# Substitutions in a minibinder against a Staphylococcus phosphatase

Our target is a HAD family phosphatase from Staphylococcus.

Target sequence: MIYVFDIDGTICFNGKNINSTLIKKIKALEENNEVLFASARPIRDLLPVVKAFESNTLIGGNGSIISINNSIQVVKQIPMKEYRLIKQIITDYNLKFIIDDSFNYSANVDSNNSIFKQLDPDNLAKNVSSEKIINPIKIILVDIASELYPKIKQYLIENGCNLSIHFHEKDNNIDITSKNVNKYITLRNIIGEKPYIAFGNDINDFELLKYADQAFYVSDNEKASVPQKFKIIPARVEALLKTLEGKIN

Starting minibinder: MEELFKQMTPFEQKKMLFKLFVRIFDDDEDEEAISQFKSFFRYFKKNHPEEVDAIVTIGDDMPIAELLFNMIDFFSLYSGDELEEIMSN

This is the structural model for those sequences.
Amino acid sequence: MIYVFDIDGTICFNGKNINSTLIKKIKALEENNEVLFASARPIRDLLPVVKAFESNTLIGGNGSIISINNSIQVVKQIPMKEYRLIKQIITDYNLKFIIDDSFNYSANVDSNNSIFKQLDPDNLAKNVSSEKIINPIKIILVDIASELYPKIKQYLIENGCNLSIHFHEKDNNIDITSKNVNKYITLRNIIGEKPYIAFGNDINDFELLKYADQAFYVSDNEKASVPQKFKIIPARVEALLKTLEGKIN
Amino acid sequence: MEELFKQMTPFEQKKMLFKLFVRIFDDDEDEEAISQFKSFFRYFKKNHPEEVDAIVTIGDDMPIAELLFNMIDFFSLYSGDELEEIMSN
Repeated sequence: MIYVFDIDGTICFNGKNINSTLIKKIKALEENNEVLFASARPIRDLLPVVKAFESNTLIGGNGSIISINNSIQVVKQIPMKEYRLIKQIITDYNLKFIIDDSFNYSANVDSNNSIFKQLDPDNLAKNVSSEKIINPIKIILVDIASELYPKIKQYLIENGCNLSIHFHEKDNNIDITSKNVNKYITLRNIIGEKPYIAFGNDINDFELLKYADQAFYVSDNEKASVPQKFKIIPARVEALLKTLEGKIN
Repeated sequence: MEELFKQMTPFEQKKMLFKLFVRIFDDDEDEEAISQFKSFFRYFKKNHPEEVDAIVTIGDDMPIAELLFNMIDFFSLYSGDELEEIMSN
């Protein structure tokens, strides 16, 4: 059987690592099964969390990037036309940014910025010039001046039909990715029509969970209004261990 | 139902939209839930544009797979405690 695990809030509860007993249980599961991981994190930021499984198939960037046999491949990037338009407004308005490539990044933000501090926690990648970005996966426009924000927002609305754009007006940030990126579509490109069991905890896991043979929704909210197919299990290591023990035996 | 929806707080409206989304997710042939979601979402977007990205679209003739993807995209605008509260009964 194929098992697909989301990471943050599903098998990793501290943002840093997976419980060592849970690692051993997943390793035991792998004796007779195939295990894949699917995360919102780019592969660069995922690898520190999944060190014990770094050679496994990893789906990162919500499906935009994959790692198979330690080889990173881009599945879906920001289209180059839209990327050039965004770079133009970055230049024209002297905007601060973080641009993710498949592994490296380009950033001109202050070293004390909270988003930048969370980026590349193990220092695995390089901050390169924006001209060296080959496959733009995600762009964060950071700390946009409040008086400029409506103008930037309007420009992106008019030109962003192939983009997924999240306007964080309270923080003066904008997050930009390609449209139609998800974990499920990328999983199907890897495994075809094979059945799988999935564990997830967030709205971005809903398609992955919908088409699984069994779907486990990891949440401490037993009364969550989720699809009937989803079996809610507590967001605790003990609940995951109990659930996986039933699958091994 | 439209009049009840219009009298709800923005938070209550988001919870109603999420409940309709779950119904559609459970049964993608639920034409009543689909019609209600589209009507209520149009009202919500018009009256609370700051809560909806202009790029998130819910079209009348949209195929069901695209509709579900765009609904997920809409709810992905919310995070942390707010999303958990929207998903709660």

Every structure and binding effect here is computed, and none is measured.

## D28E and D53N

The binder bearing D28E and D53N is predicted to stick to the target better than the starting design. Both positions sit in binder loops. Asp28 has no steady contact, but the longer Glu28 forms a salt bridge with target Lys210 and a hydrogen bond to Tyr211. Asn53 still rests on target Phe167 and adds a backbone hydrogen bond to it. We cannot divide the credit, and both enter the parent sequence, the running best on which each mutant is built and judged.

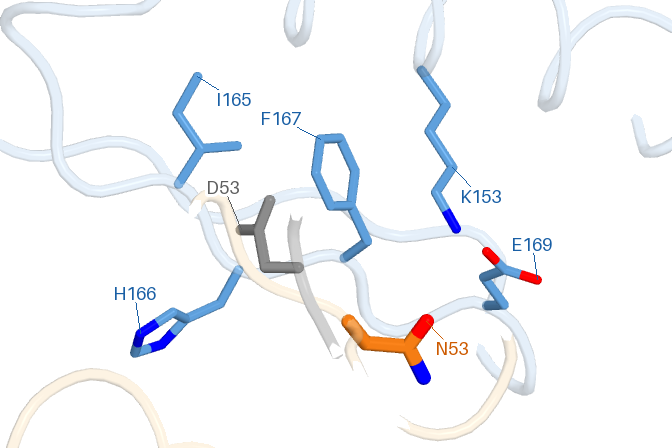
D53N near target Ile165, His166 and Phe167, with the old side chain gray, the new one orange and target residues blue. In every panel, a dashed line is a polar contact in that particular model; a bond that most other predictions lack is treated as absent in the text.

## L77S

The computed effect of L77S on binding is favorable. In binder helix 4, leucine and serine both lie against target His166, so a small polar group may suit that histidine better. Elsewhere, binder Ser88 gains a hydrogen bond to target Asn221 while some packing disappears, which leaves the cause uncertain. We keep Ser77.

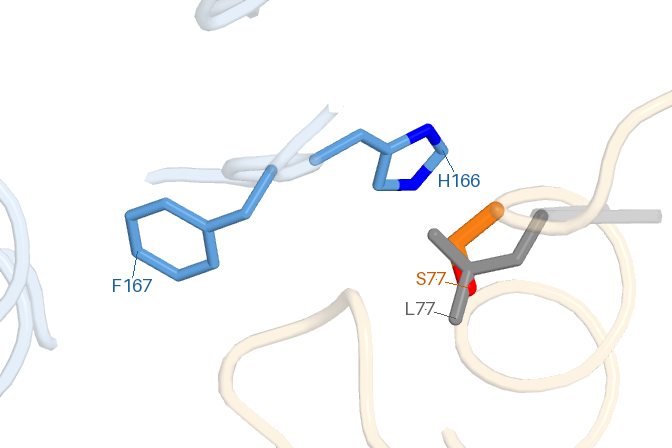
L77S beside target His166 and Phe167.

## N89S

N89S likely leaves modelled complex formation unaffected. At the binder's C-terminus, Asn89 hydrogen-bonds to target Ser225 and the Lys223 backbone, whereas the shorter serine only grazes them. Those bonds appear dispensable, and the parent sequence stands.

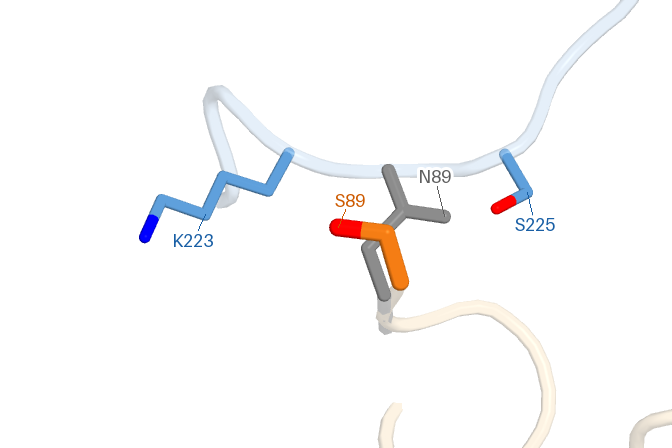
N89S beside target Lys223 and Ser225.

## D73S and S77Y

After D73S and S77Y, the tentative prediction is reduced binding. In binder helix 4, Asp73 hydrogen-bonds to target Ser164 and His166, and serine holds neither. Tyr77, for all its bulk, only brushes target His166 and Phe167. Lost hydrogen bonds, a poorly fitting ring or both could be responsible. We keep neither substitution.

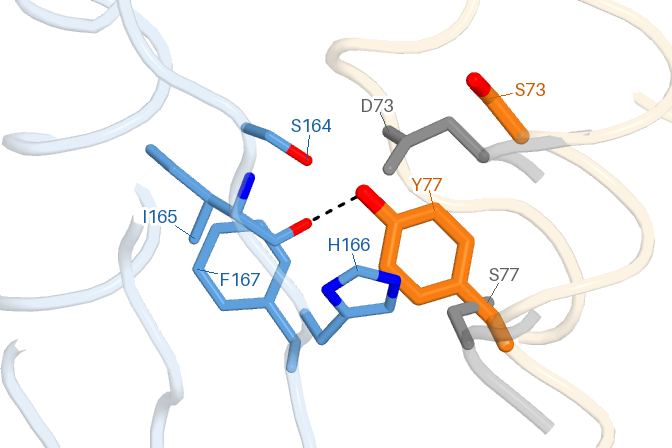
D73S and S77Y along target Ser164 to Phe167.

## E28D and S76E

With E28D and S76E, the binder is expected to stick about as well as the parent sequence. Shortening binder Glu28 removes its salt bridge to target Lys210. In helix 4, where Ser76 hardly meets the target, Glu76 hydrogen-bonds to target Asn62 and leans on His166 and Ile203. Gain and loss may cancel, or both may be small. The parent sequence stays.

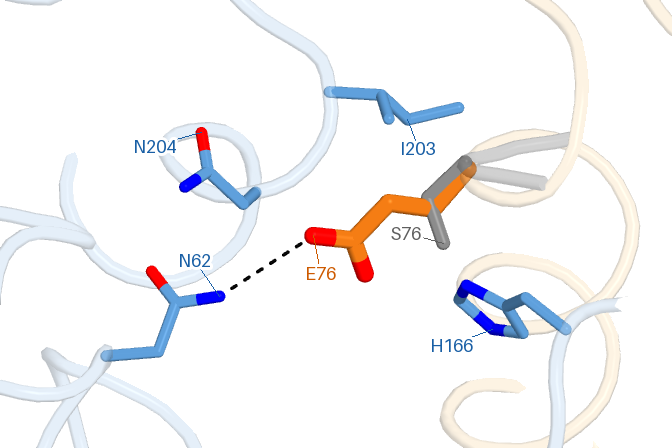
S76E among target Asn62, His166, Ile203 and Asn204.

## V22I and F25K

The predicted effect of V22I and F25K is detrimental. In binder helix 2, Ile22 extends valine's contact with target Pro227 to Phe206, Ser225 and Val226. Lys25 gives up phenylalanine's packing against target Phe206 and pairs with Glu207, while binder Glu28 loses its salt bridge. Perhaps isoleucine crowds the site, or a positive charge sits badly beside target Lys210. We drop both.

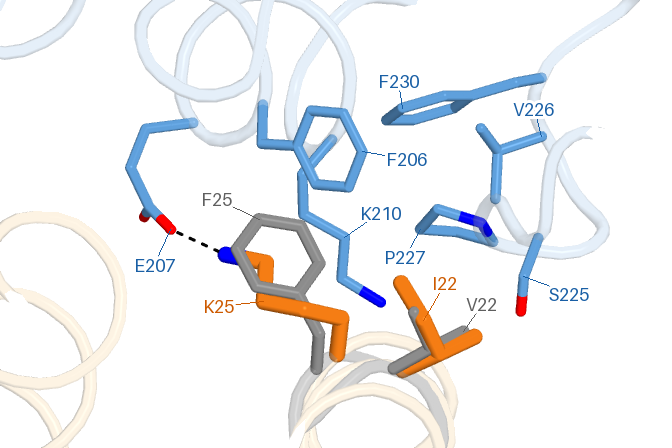
V22I and F25K near target Phe206, Glu207, Lys210 and Pro227.

## N53K and A54T

N53K and A54T likely make little difference to computed complex formation. In this binder loop, Lys53 preserves the backbone bond to target Phe167 and adds a salt bridge to Glu169. Thr54, like alanine, merely skims target Ile165 to Phe167. Charges must shed water to pair, which may explain the lack of gain. Neither is carried forward.

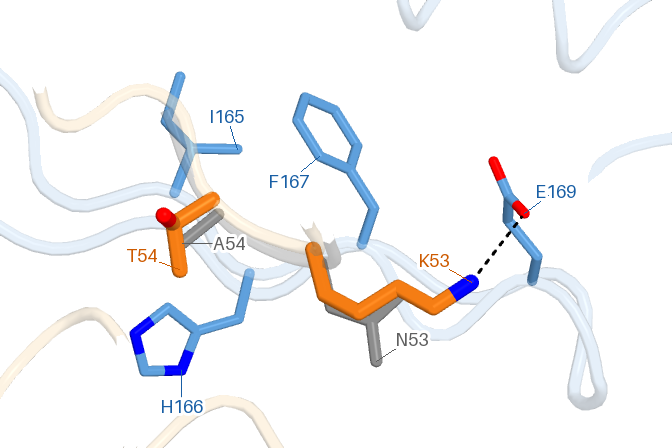
N53K and A54T beside target Ile165, His166, Phe167 and Glu169.

## E28D and L83P

Predicted binding after E28D and L83P is sharply reduced. Asp28 again lets go of target Lys210. In binder helix 5, Pro83 loses leucine's contact with target Ile203, and nearby binder Met87 loses its packing against target Phe206 and its backbone pairing with Ser225. Since E28D is tolerated alongside S76E, helix-breaking proline is the likelier cause, though it is not tested alone. We discard both.

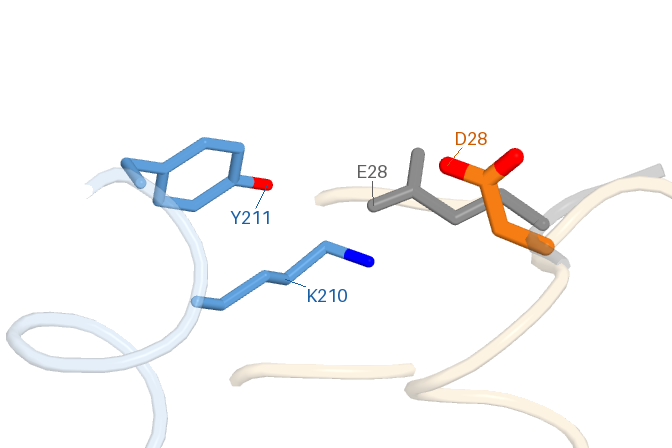
E28D beside target Lys210 and Tyr211.

## F25G and A54L

The mutant bearing F25G and A54L is predicted to hold the target about as well as the parent sequence. Glycine removes the ring's packing against target Phe206, Glu207, Lys210 and Pro227, leaving the backbone hydrogen bond to Lys210. Leu54 settles on target His166, which alanine scarcely reaches. Either leucine compensates, or the ring matters less than its contacts suggest. The parent sequence is unchanged.

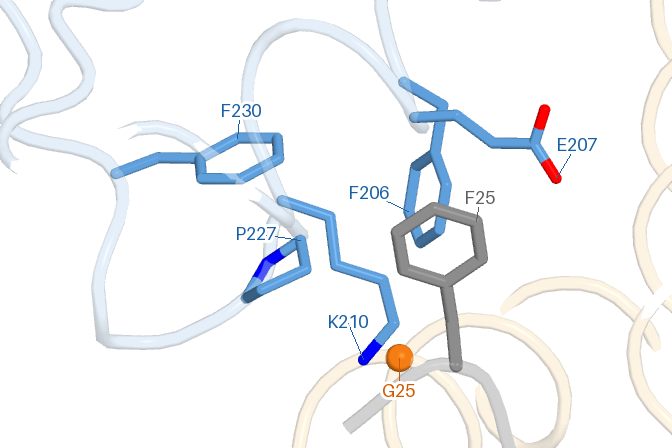
F25G near target Phe206, Glu207, Lys210 and Pro227.

## I55Y and F75V

The modelled effect of I55Y and F75V on binding is strongly detrimental. Binder loop residue Ile55 nestles among hydrophobic target Ile157, Ile165 and Phe167. Tyrosine lies instead against target Cys161, Leu163, Ser164 and Lys179, and binder Asn53 switches its hydrogen bonding from target Phe167 to Ile165. In helix 4, Val75 still meets target Ile203, with less surface to offer than phenylalanine. An oversized tyrosine may displace the loop, but valine could share the blame. Neither stays.

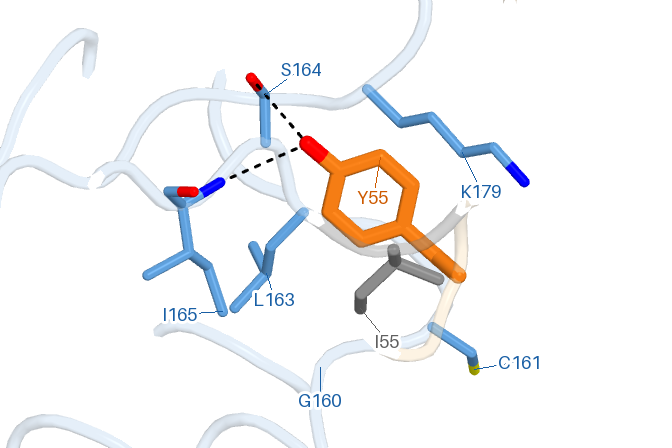
I55Y near target Cys161, Leu163, Ser164 and Lys179, with the old binder laid onto the new pose.

## F18W and F25M

F18W and F25M likely favor complex formation, according to the prediction. In binder helix 2, Phe18 touches target Phe206 and Ser225. The larger Trp18 spans target Ile203 and Phe206 and hydrogen-bonds to the Ser225 backbone, as an indole can and a phenyl ring cannot. Flexible Met25 retains phenylalanine's contacts with target Phe206, Lys210 and Pro227. Tryptophan offers an appealing explanation, but the gain belongs to the pair, and both join the parent sequence.

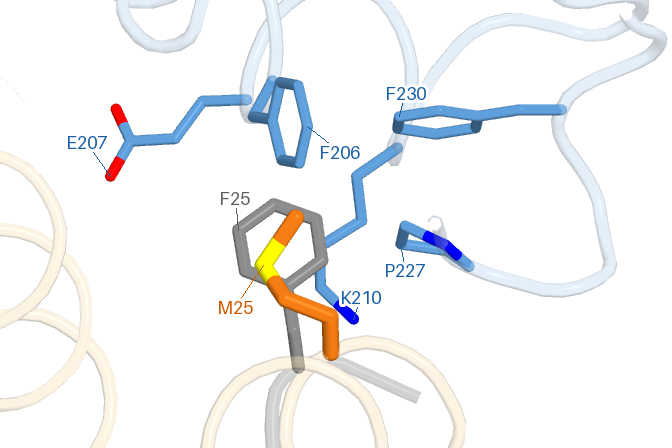
F25M among target Phe206, Lys210 and Pro227.

## D26E and F69L

After D26E and F69L, computed binding looks unchanged. In binder helix 2, Glu26 keeps aspartate's contact with target Pro227 and its hydrogen bond to the Gln228 backbone. In helix 4, Phe69 covers target Lys179 to Val181, whereas leucine meets Asn180, Asn182 and Ile185. That surface seems to accept either shape. We retain the parent sequence.

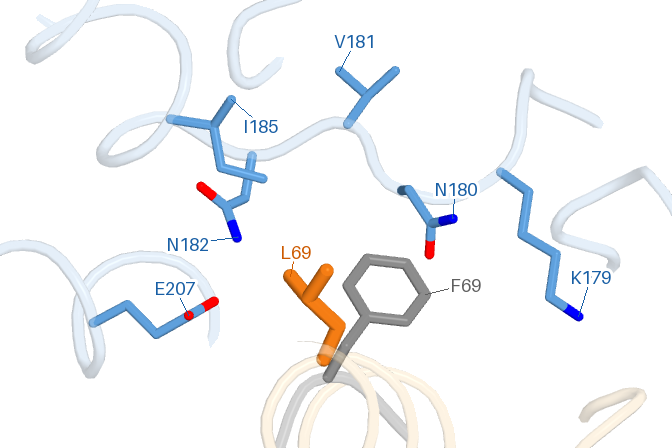
F69L near target Lys179 to Asn182 and Ile185.

## N53M

The binder bearing N53M is expected to stick as well as the parent sequence. Methionine makes the same backbone bond to target Phe167 as asparagine and lysine, which probably explains why such different side chains are tolerated. Asn53 remains.

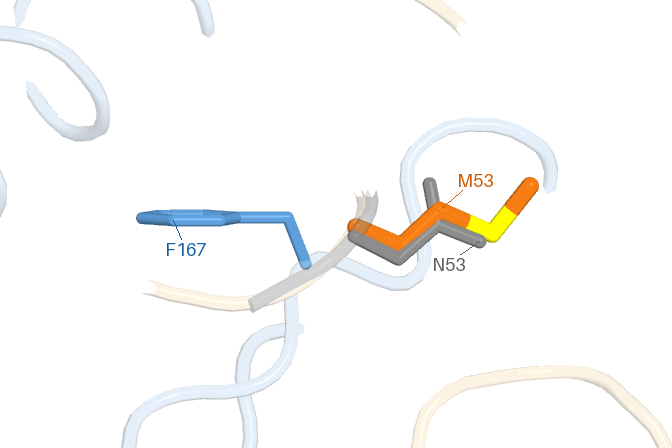
N53M beside target Phe167.

## F69E and M87L

The predicted effect of F69E and M87L is neutral. Glu69 trades phenylalanine's packing for glancing contacts around target Asn180, again suggesting a permissive position. In binder helix 5, Leu87 rests on target Ala224 instead of Tyr217 but preserves the backbone pairing with Ser225, which may matter more. We adopt neither.

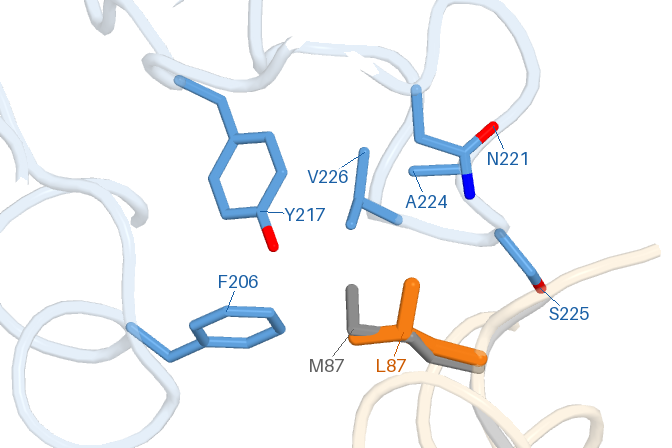
M87L near target Tyr217, Ala224 and Ser225.

## D73N

D73N likely leaves computed complex formation as it is. Binder Asn73 keeps the hydrogen bond to target His166 and loses the one to Ser164. Neither that bond nor the negative charge therefore seems essential. Asp73 stays.

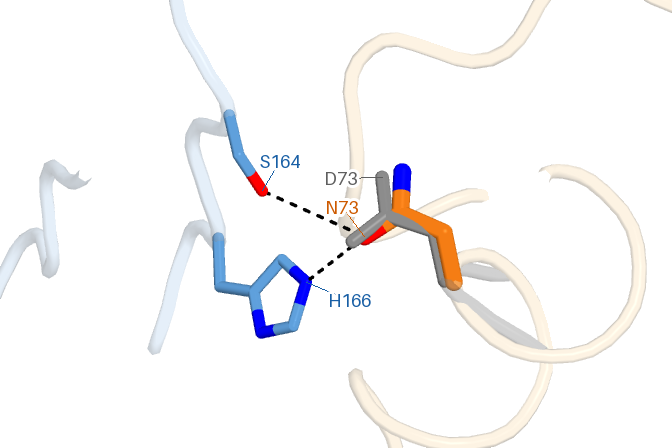
D73N beside target Ser164 and His166.

## D26N and E28D

Predicted binding after D26N and E28D is, tentatively, unchanged. Binder Asn26 still touches target Pro227 and bonds to the Gln228 backbone, so an amide seems to serve. Asp28 falls short of glutamate's bonds to target Lys210 and Tyr211, further suggesting that they contribute only modestly. We keep the parent sequence.

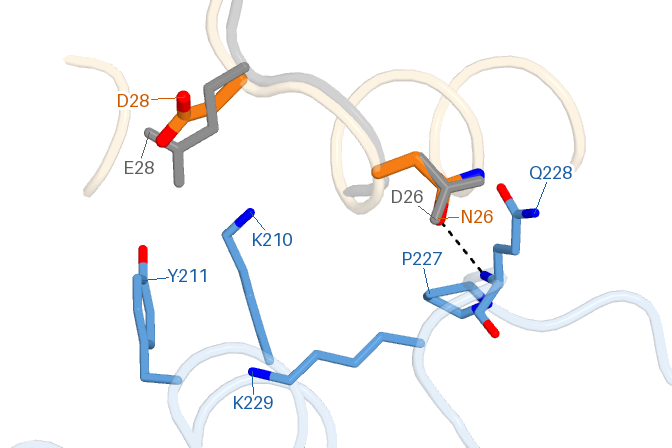
D26N and E28D near target Lys210, Tyr211, Pro227 and Gln228.

## What this target wants from a binder

The best design carries F18W, F25M, D28E, D53N and L77S. It is predicted to bind far better than the start, with a confidently modelled interface.

Final sequence: MEELFKQMTPFEQKKMLWKLFVRIMDDEEDEEAISQFKSFFRYFKKNHPEEVNAIVTIGDDMPIAELLFNMIDFFSSYSGDELEEIMSN

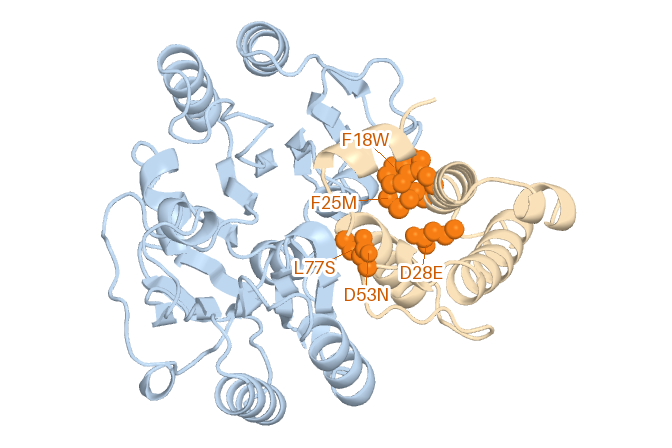
The whole final complex, with the target pale blue, the binder pale orange and side chains that differ from the start as orange spheres.

The predictions favor hydrophobic cover over target Ile203, Phe206 and Pro227, supplied by binder Trp18, Phe21, Val22, Met25, Ile72, Phe75 and Leu83. Along the target strand from Ser164 to Phe167, they favor an aliphatic residue at binder position 55, a small one at 77, and aspartate or asparagine at 73 to reach target His166. Backbone bonds from binder positions 53 and 87 persist with different side chains, and positions 26, 69 and 89 accept the alternatives tried. Glutamate at 28 reaches target Lys210 but appears optional.

Above all, the predictions argue against proline at binder position 83, and against a bulky aromatic at 55 combined with a smaller residue at 75. They also disfavor Ser73 with Tyr77, and Ile22 with Lys25. Each of these cautions comes from a double mutant, so the cost of any one substitution remains an inference.